# Designing a minibinder for a surface of arginines and aromatic rings

How does a small protein hold on to a surface that is both charged and greasy? This site on a DUF5605 domain-containing protein from Actinomycetes mixes arginines with aromatic rings, spread over loops and a short stretch of strand. Covering the rings is generally favorable, but it also strips water from neighboring polar groups, which then need new partners.

The target sequence: MPDGRIDPLPSDWDAPWGGSGGVQLVYFGFNRPRFRTIVRDPADEWIVDVVDTWGMTVTRVPGVFSGSFRVELPARQFMAIRLTKVLS

The starting minibinder, 89 residues long: MKTVKELVKELKEKAGKKKFYVEGQGDEANVYYEALDGNQFNINLFINDKGKVSAEAAKIDPEDELDEKSLKESEVTDIDSLLKLIKKV

A model of the two together, with the target as the first chain:
């Protein structure tokens, strides 16, 4: 059974993307990135949400994203990014 | 000149059995690191606009660990330059 994790590249990095049903999520835990560059198949389009799990808020990044794109983050611990695939 | 991945590996060797959590992809890495003296740090490694490896670091204040911090930034070339940045925070 999948544990919700998606690993888009063979890597010795620990980048625990998870997902189901066209939704993907990464949780940064104790890290506080100022940004994350995301690379996906350019044929797919995504809606991006920044999730503050401590503050219990979800902020929609305006626009629709594809290919390689940068998500800005508030440099706080316990943040996540949620990607939702745009279905056509 | 060291890469982001090489710097993370060397920093992990310095952490020994202390807490070390890395999340990385490509030429980007985010690190939560506990030094042997018990201080805890957040470190972000990336390639800057000039194509150089850069780091941002902050010391975690246990009384205020969720607050946004001003990250101190420097280009880094090797583990010694990275450790110098960490000592400044």
């Amino acid at each position: 059974m999948p544990d919700g994790r998606i690993d888009p590249l063979p890597s010795d990095w620990d980048a625990p993307w998870g997902g189901s049903g066209g939704v993907q999520l990464v949780y940064f835990g104790f890290n506080r990135p100022r940004f994350r560059t995301i690379v996906r198949d350019p044929a797919d389009e995504w809606i991006v949400d920044v999730v503050d799990t401590w503050g219990m808020t979800v902020t929609r990044v305006p626009g629709v994203f594809s290919g390689s794109f940068r998500v800005e983050l508030p440099a706080r611990q316990f943040m996540a990014i949620r990607l939702t695939k745009v279905l056509s | 000149m060291k890469t982001v991945k090489e710097l993370v590996k060397e920093l992990k060797e310095k952490a020994g059995k202390k807490k070390f959590y890395v999340e990385g992809q490509g030429d980007e890495a985010n690190v939560y690191y506990e030094a042997l003296d018990g201080n805890q740090f957040n470190i972000n490694l990336f390639i800057n606009d000039k194509g150089k490896v850069s780091a941002e670091a902050a010391k975690i204040d246990p009384e205020d660990e969720l607050d946004e911090k001003s990250l101190k930034e420097s280009e880094v070339t090797d583990i010694d330059s990275l450790l110098k940045l960490i000592k400044k925070v």

All structures here are computed, so every effect on binding is a prediction rather than a measurement. Each trial makes one or more swaps in the parent, the best design so far, and is compared with it.

## The binder's first two strands and target R36

Trial 1 combines V22L, G24K and E65V, and predicted affinity falls. In the parent, binder V22 and G24 lie on strand 1 and only graze the target, both near its D14, while the backbone of loop residue E65 hydrogen-bonds to target R32. The variant cannot be placed reliably. Larger side chains may crowd the strand against the target, but no single swap can be blamed.

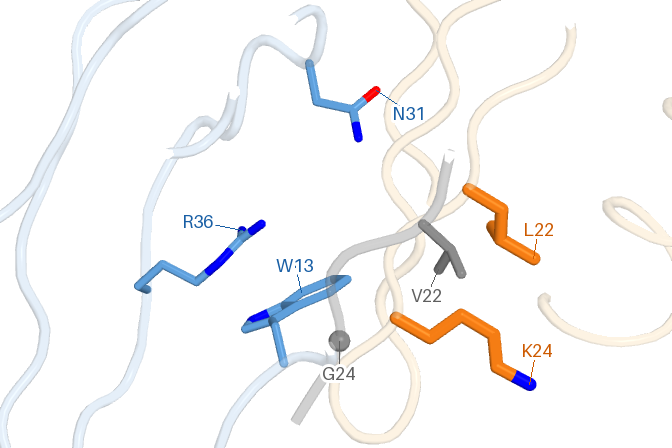
G24K and V22L beside target W13, N31 and R36, with old side chains in gray, new ones in orange and target residues in blue. Here and below, any dashes link polar atoms that lie close in one sampled model; only those that persist from model to model count as bonds in the text.

Trial 2, with V4L, E28S and A29S, ranks far lower. Binder V4 on helix 1 and A29 on strand 2 originally rest against target W13. Binder E28, also on strand 2, forms a salt bridge with target R36, lies against F35 and T37, and hydrogen-bonds to both the backbone and side chain of T37. No dependable pose emerges for the variant. Serine is probably too short to replace glutamate, though the swaps near target W13 may also contribute.

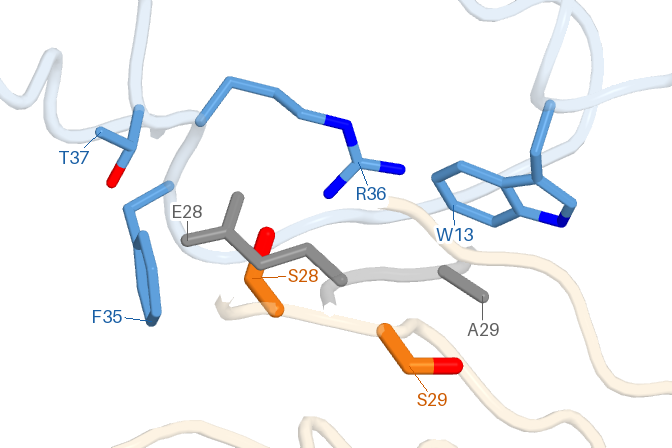
E28S and A29S with target W13, F35, R36 and T37.

Trial 3 makes E28R alone and is predicted to weaken binding greatly. A positive side chain replaces the acid that pairs with target R36, and the model finds no convincing complex. Charge repulsion is plausible, as is the loss of a carboxylate that accepts hydrogen bonds from target T37.

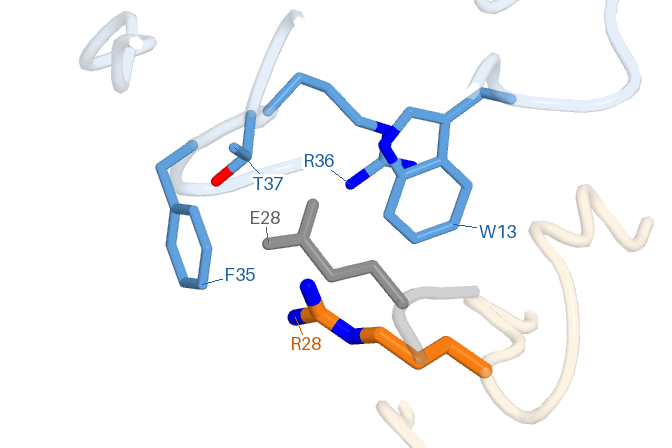
E28R alongside target W13, F35, R36 and T37.

## The target loops carrying W13 and R32

Trial 4 makes K5Y, and the modelled interaction gets stronger. On binder helix 1, lysine and tyrosine both contact target W13. The pose shifts, however, and target N31 gains hydrogen bonds from the binder's Y21 backbone and N30, plus contact with binder E23. In exchange, binder Y32 loses its backbone bond to target N31, and binder N42 its bonds to target F30 and R32. The benefit could come from the ring, the removal of a positive charge or the new seating. K5Y is carried forward.

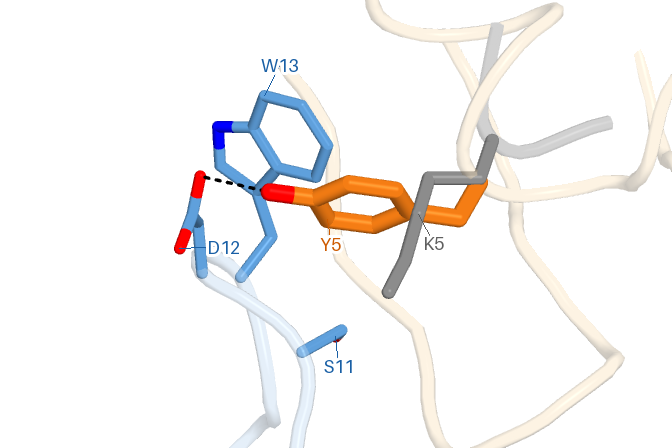
K5Y near target S11, D12 and W13.

Trial 5, D64Q, is strongly disfavored by the calculation. In the parent, binder loop residue D64 holds target R32 through a salt bridge and a hydrogen bond from its own backbone. Glutamine keeps neither and only brushes target F30, Q77 and F78. As the binder shifts, its E28 loses the hydrogen bonds to target T37 and its Y21 the bond to target N31. New contacts from binder Q25 and N30 apparently do not compensate. A swap in one loop can thus reorganize much of an interface.

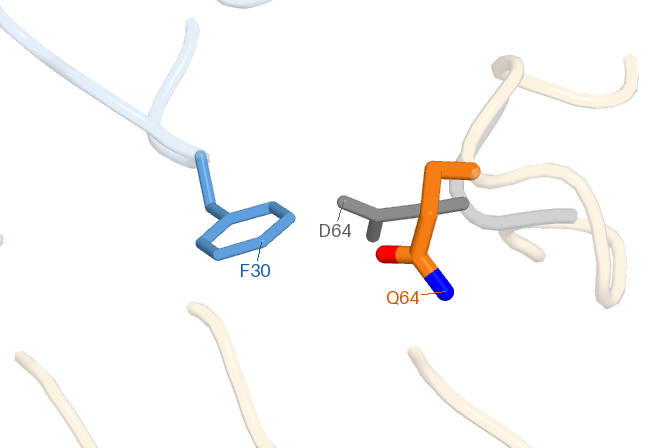
D64Q near target F30, with the old binder superimposed on the new pose.

## Around the target's R34 to T37 stretch

Trial 6 brings in G24Y, Q25I and A29W, and predicted affinity falls steeply. Binder G24 and A29 make only glancing contacts in the parent, while Q25 on strand 1 hydrogen-bonds to target W17. Isoleucine has no polar side-chain group, and two large rings may not fit where such small residues sit. Without a trustworthy pose for the variant, both explanations remain inferences.

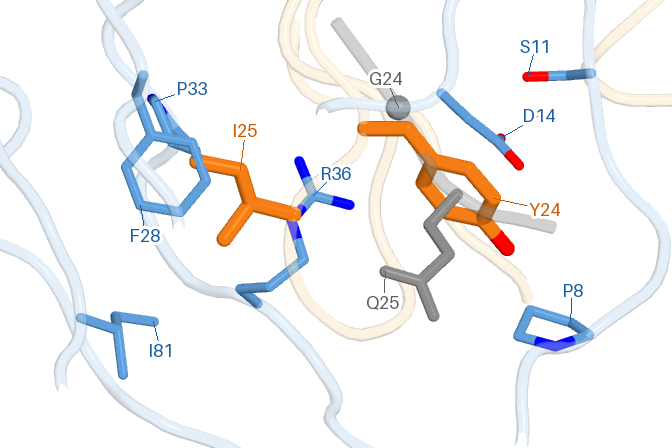
Q25I and G24Y overlaid on the parent's pose, among target P8, S11, D14, F28, P33, R36 and I81.

With E28I in trial 7, the modelled interaction gets much weaker. Isoleucine could in principle cover target F35, but it cannot pair with R36 or offer side-chain hydrogen bonds to T37, and the binder's placement becomes uncertain. Since a neutral residue fares badly here too, repulsion alone cannot explain this position. The likelier common cause is the missing carboxylate.

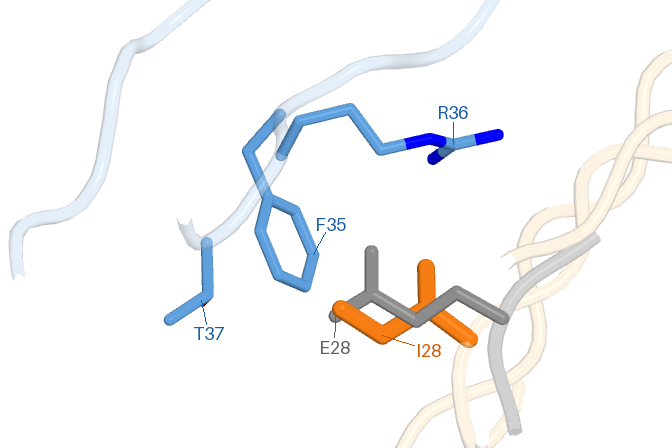
E28I next to target F35, R36 and T37.

Trial 8 makes E56N and ranks far below the parent. Binder E56, on strand 4, forms a salt bridge with target R34. Asparagine is shorter and uncharged, and the variant has no reliable pose. This single swap suggests that a second acid-arginine pair helps anchor the binder.

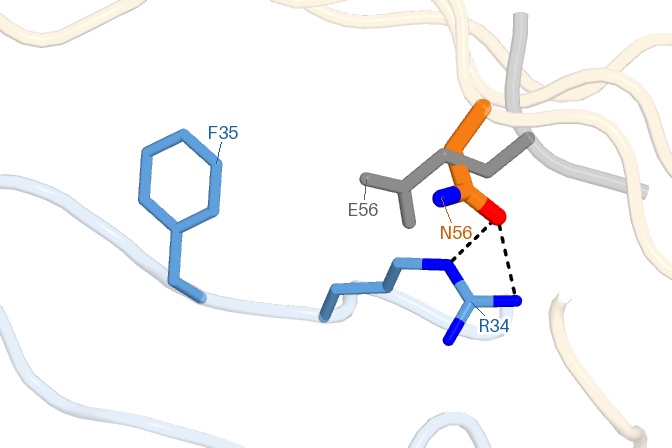
E56N with target R34 and F35.

## Along the target loop from F30 to R34

Trial 9 joins E23D, G26R and N30T, which together are predicted to weaken binding sharply. On binder strand 1, D23 keeps the salt bridge to target R36 but no longer reaches F28. Binder loop position 26 remains on the fringe. On strand 2, T30 gains a hydrogen bond to target R36 but loses those that asparagine makes to target N31 and the R32 backbone. The binder's Y21 bond to target N31 also goes. Damage to this network is a reasonable suspect, although the swaps are not separated.

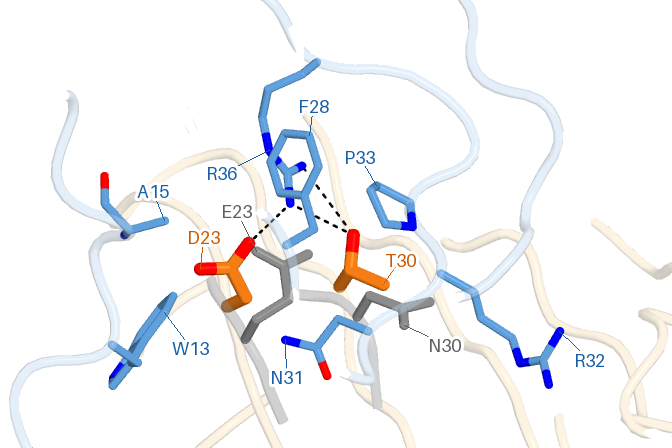
N30T and E23D amid target W13, A15, F28, N31, R32, P33 and R36.

Trial 10, comprising V31R, D64A and E65L, ranks lower. Binder R31 on strand 2 finds no lasting partner. The binder loop leaves target R32: A64 now meets target F30 and bonds through its backbone to Q77, while L65 lies against target W54 and F78. The shifted pose adds bonds from binder Q25 and N42, but costs binder Y21 and N30 their backbone bonds to target N31. The added hydrophobic contact seems not to repay the lost polar contacts.

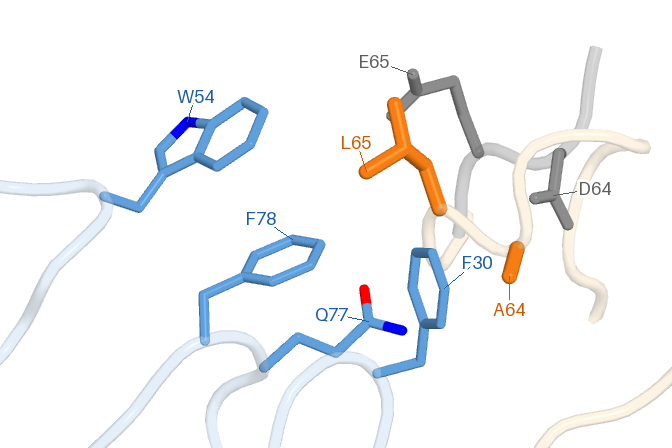
D64A and E65L with target F30, W54, Q77 and F78, the old binder superimposed on the new pose.

Trial 11 combines Q40E, N44D and D64G, and predicted affinity rises. Binder position 40 on strand 3 has no persistent contact before or after. On the same strand, D44 keeps asparagine's contact with target R34, including the hydrogen bond to its backbone, and adds contact with F35. Binder G64 gives up the salt bridge to target R32 but retains the backbone hydrogen bond, and binder E68 gains a salt bridge to target R34.

Extra negative charge may suit this arginine-rich site, though no swap can be credited individually. The salt bridge at binder position 64 is dispensable in this combination, so the backbone bond, lost with both glutamine and alanine, may matter more. All three swaps join the parent.

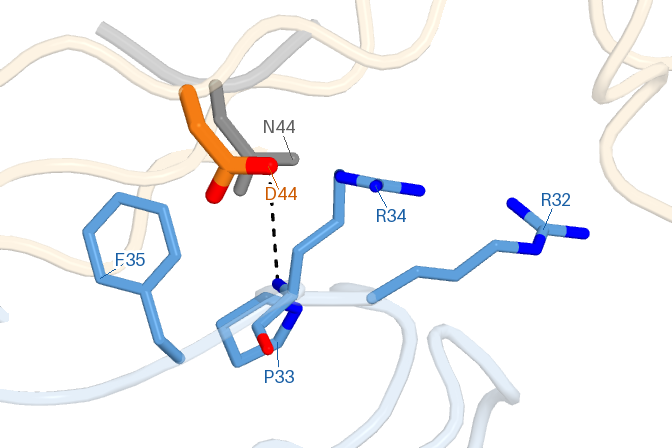
N44D beside target R32, P33, R34 and F35.

The calculation heavily disfavors G26Y, E28G and N30Q, the swaps of trial 12. The parent's G26 backbone now hydrogen-bonds to target W13 and D14, its E28 engages target F35 through T37, and its N30 bonds to target N31 and R32. Three attachment points are thus altered at once, and no credible complex results. Given the earlier single swaps, losing binder E28 could be enough.

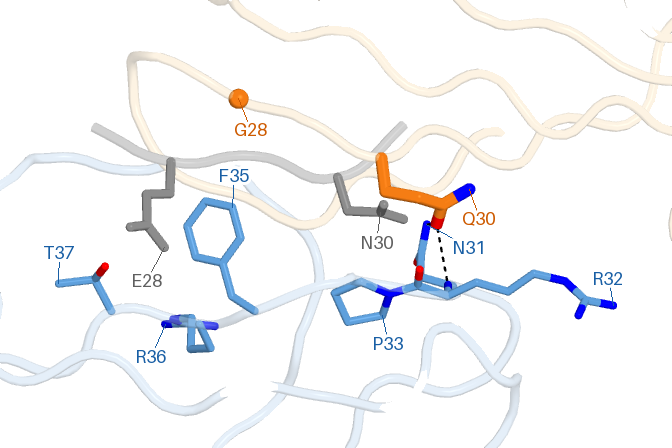
N30Q and E28G with target N31, R32, P33, F35, R36 and T37.

Trial 13 makes N42D and leaves predicted affinity about the same. On binder strand 3, aspartate still lies against target R32 but trades a hydrogen bond to that residue's backbone for a salt bridge with target R34. Binder D44 also pairs with that arginine, while binder E68 stops doing so, and some packing on target F35 and R32 is lost. The acids appear to compete for one partner, with little net benefit. The parent keeps N42.

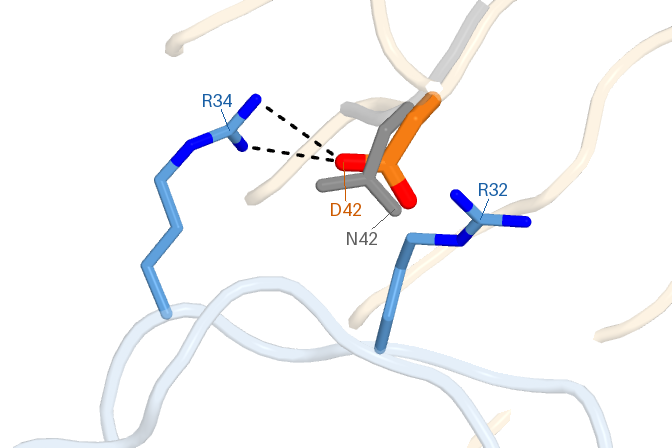
N42D with target R32 and R34.

## Binder helix 1 and target W13

Trial 14, Y5E, ranks about level with the parent. Binder Y5 touches target P10 and W13, whereas glutamate touches only W13. An aromatic ring therefore seems unnecessary here, at least in this parent. The gain in trial 4 may owe more to removing lysine than to adding tyrosine. Y5 stays.

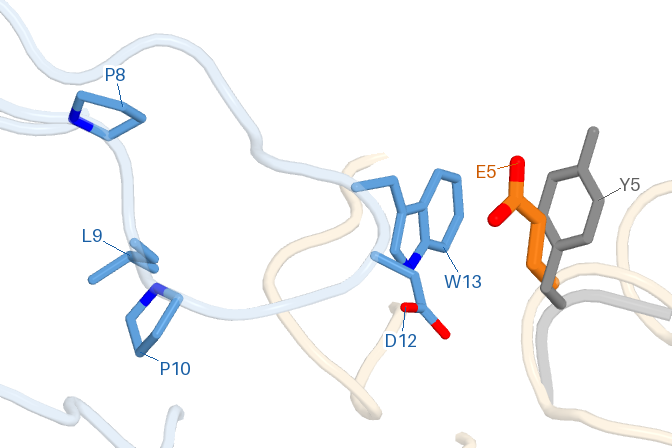
Y5E near target P8, L9, P10, D12 and W13.

## The binder's partners for target N31, R32 and R34

Trial 15 introduces N42R, E68R and L71M, and the modelled interaction gets far weaker. In the parent, N42 bonds to the backbone of target R32, while loop residues E68 and L71 meet target R34 through a salt bridge and packing, respectively. The variant cannot be positioned with confidence. Two new arginines facing two target arginines probably repel, though the share due to methionine is unknown.

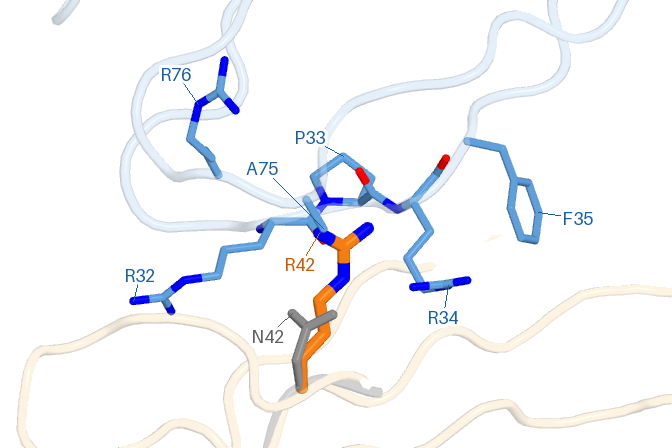
N42R overlaid on the parent's pose, with target R32, P33, R34, F35, A75 and R76.

Trial 16 makes N30V, and predicted affinity falls a long way. Valine on binder strand 2 still touches target N31, R32 and P33, but makes none of asparagine's hydrogen bonds. Binder Y21 again loses its backbone bond to target N31. This echoes the threonine variant and suggests that filling the space is insufficient: the target loop seems to need asparagine's arrangement of donor and acceptor.

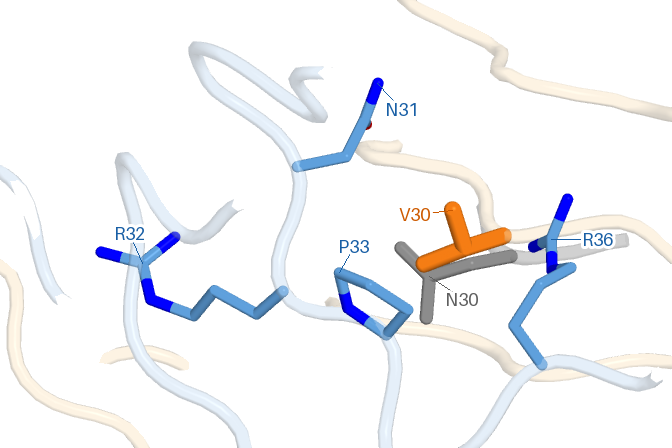
N30V against target N31, R32, P33 and R36.

## The whole interface

The best design is the one from trial 11. It carries K5Y, Q40E, N44D and D64G, ranks far above the start, and has a confidently predicted interface.

Its sequence: MKTVYELVKELKEKAGKKKFYVEGQGDEANVYYEALDGNEFNIDLFINDKGKVSAEAAKIDPEGELDEKSLKESEVTDIDSLLKLIKKV

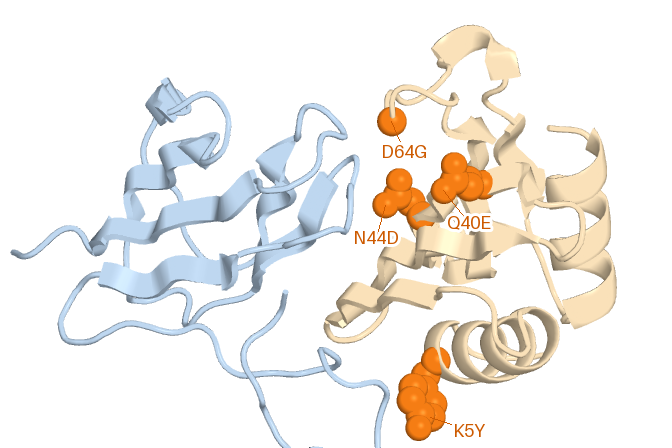
The final complex, with the target in pale blue, the binder in pale orange and side chains that differ from the start as orange spheres.

The predictions favor a binder that meets the target's arginines with well-placed acids. The clearest cases are binder E28, which engages target R36 and T37, and binder E56, which pairs with target R34. Binder E23, D44 and E68 fit the pattern, although their individual contributions are not isolated. A further acid at binder position 42 brings no clear gain.

They also favor precise hydrogen bonding along the target loop: asparagine at binder position 30, the binder's Y21 backbone bonded to target N31, and a residue at binder position 64, here glycine or aspartate, whose backbone stays on target R32. Around these polar contacts, binder V4, V8, V22 and A29 give target W13 a compact nonpolar cover, and binder F46 covers target F35. Tyrosine and glutamate serve about equally at binder position 5.

The changes to avoid, by these predictions, are removing the anchoring glutamates and replacing N30 with a nonpolar residue. With less certainty, since the evidence comes from combined swaps, they also argue against bulky side chains at binder positions 24, 26 and 29 and against new positive charges facing target R32 and R34.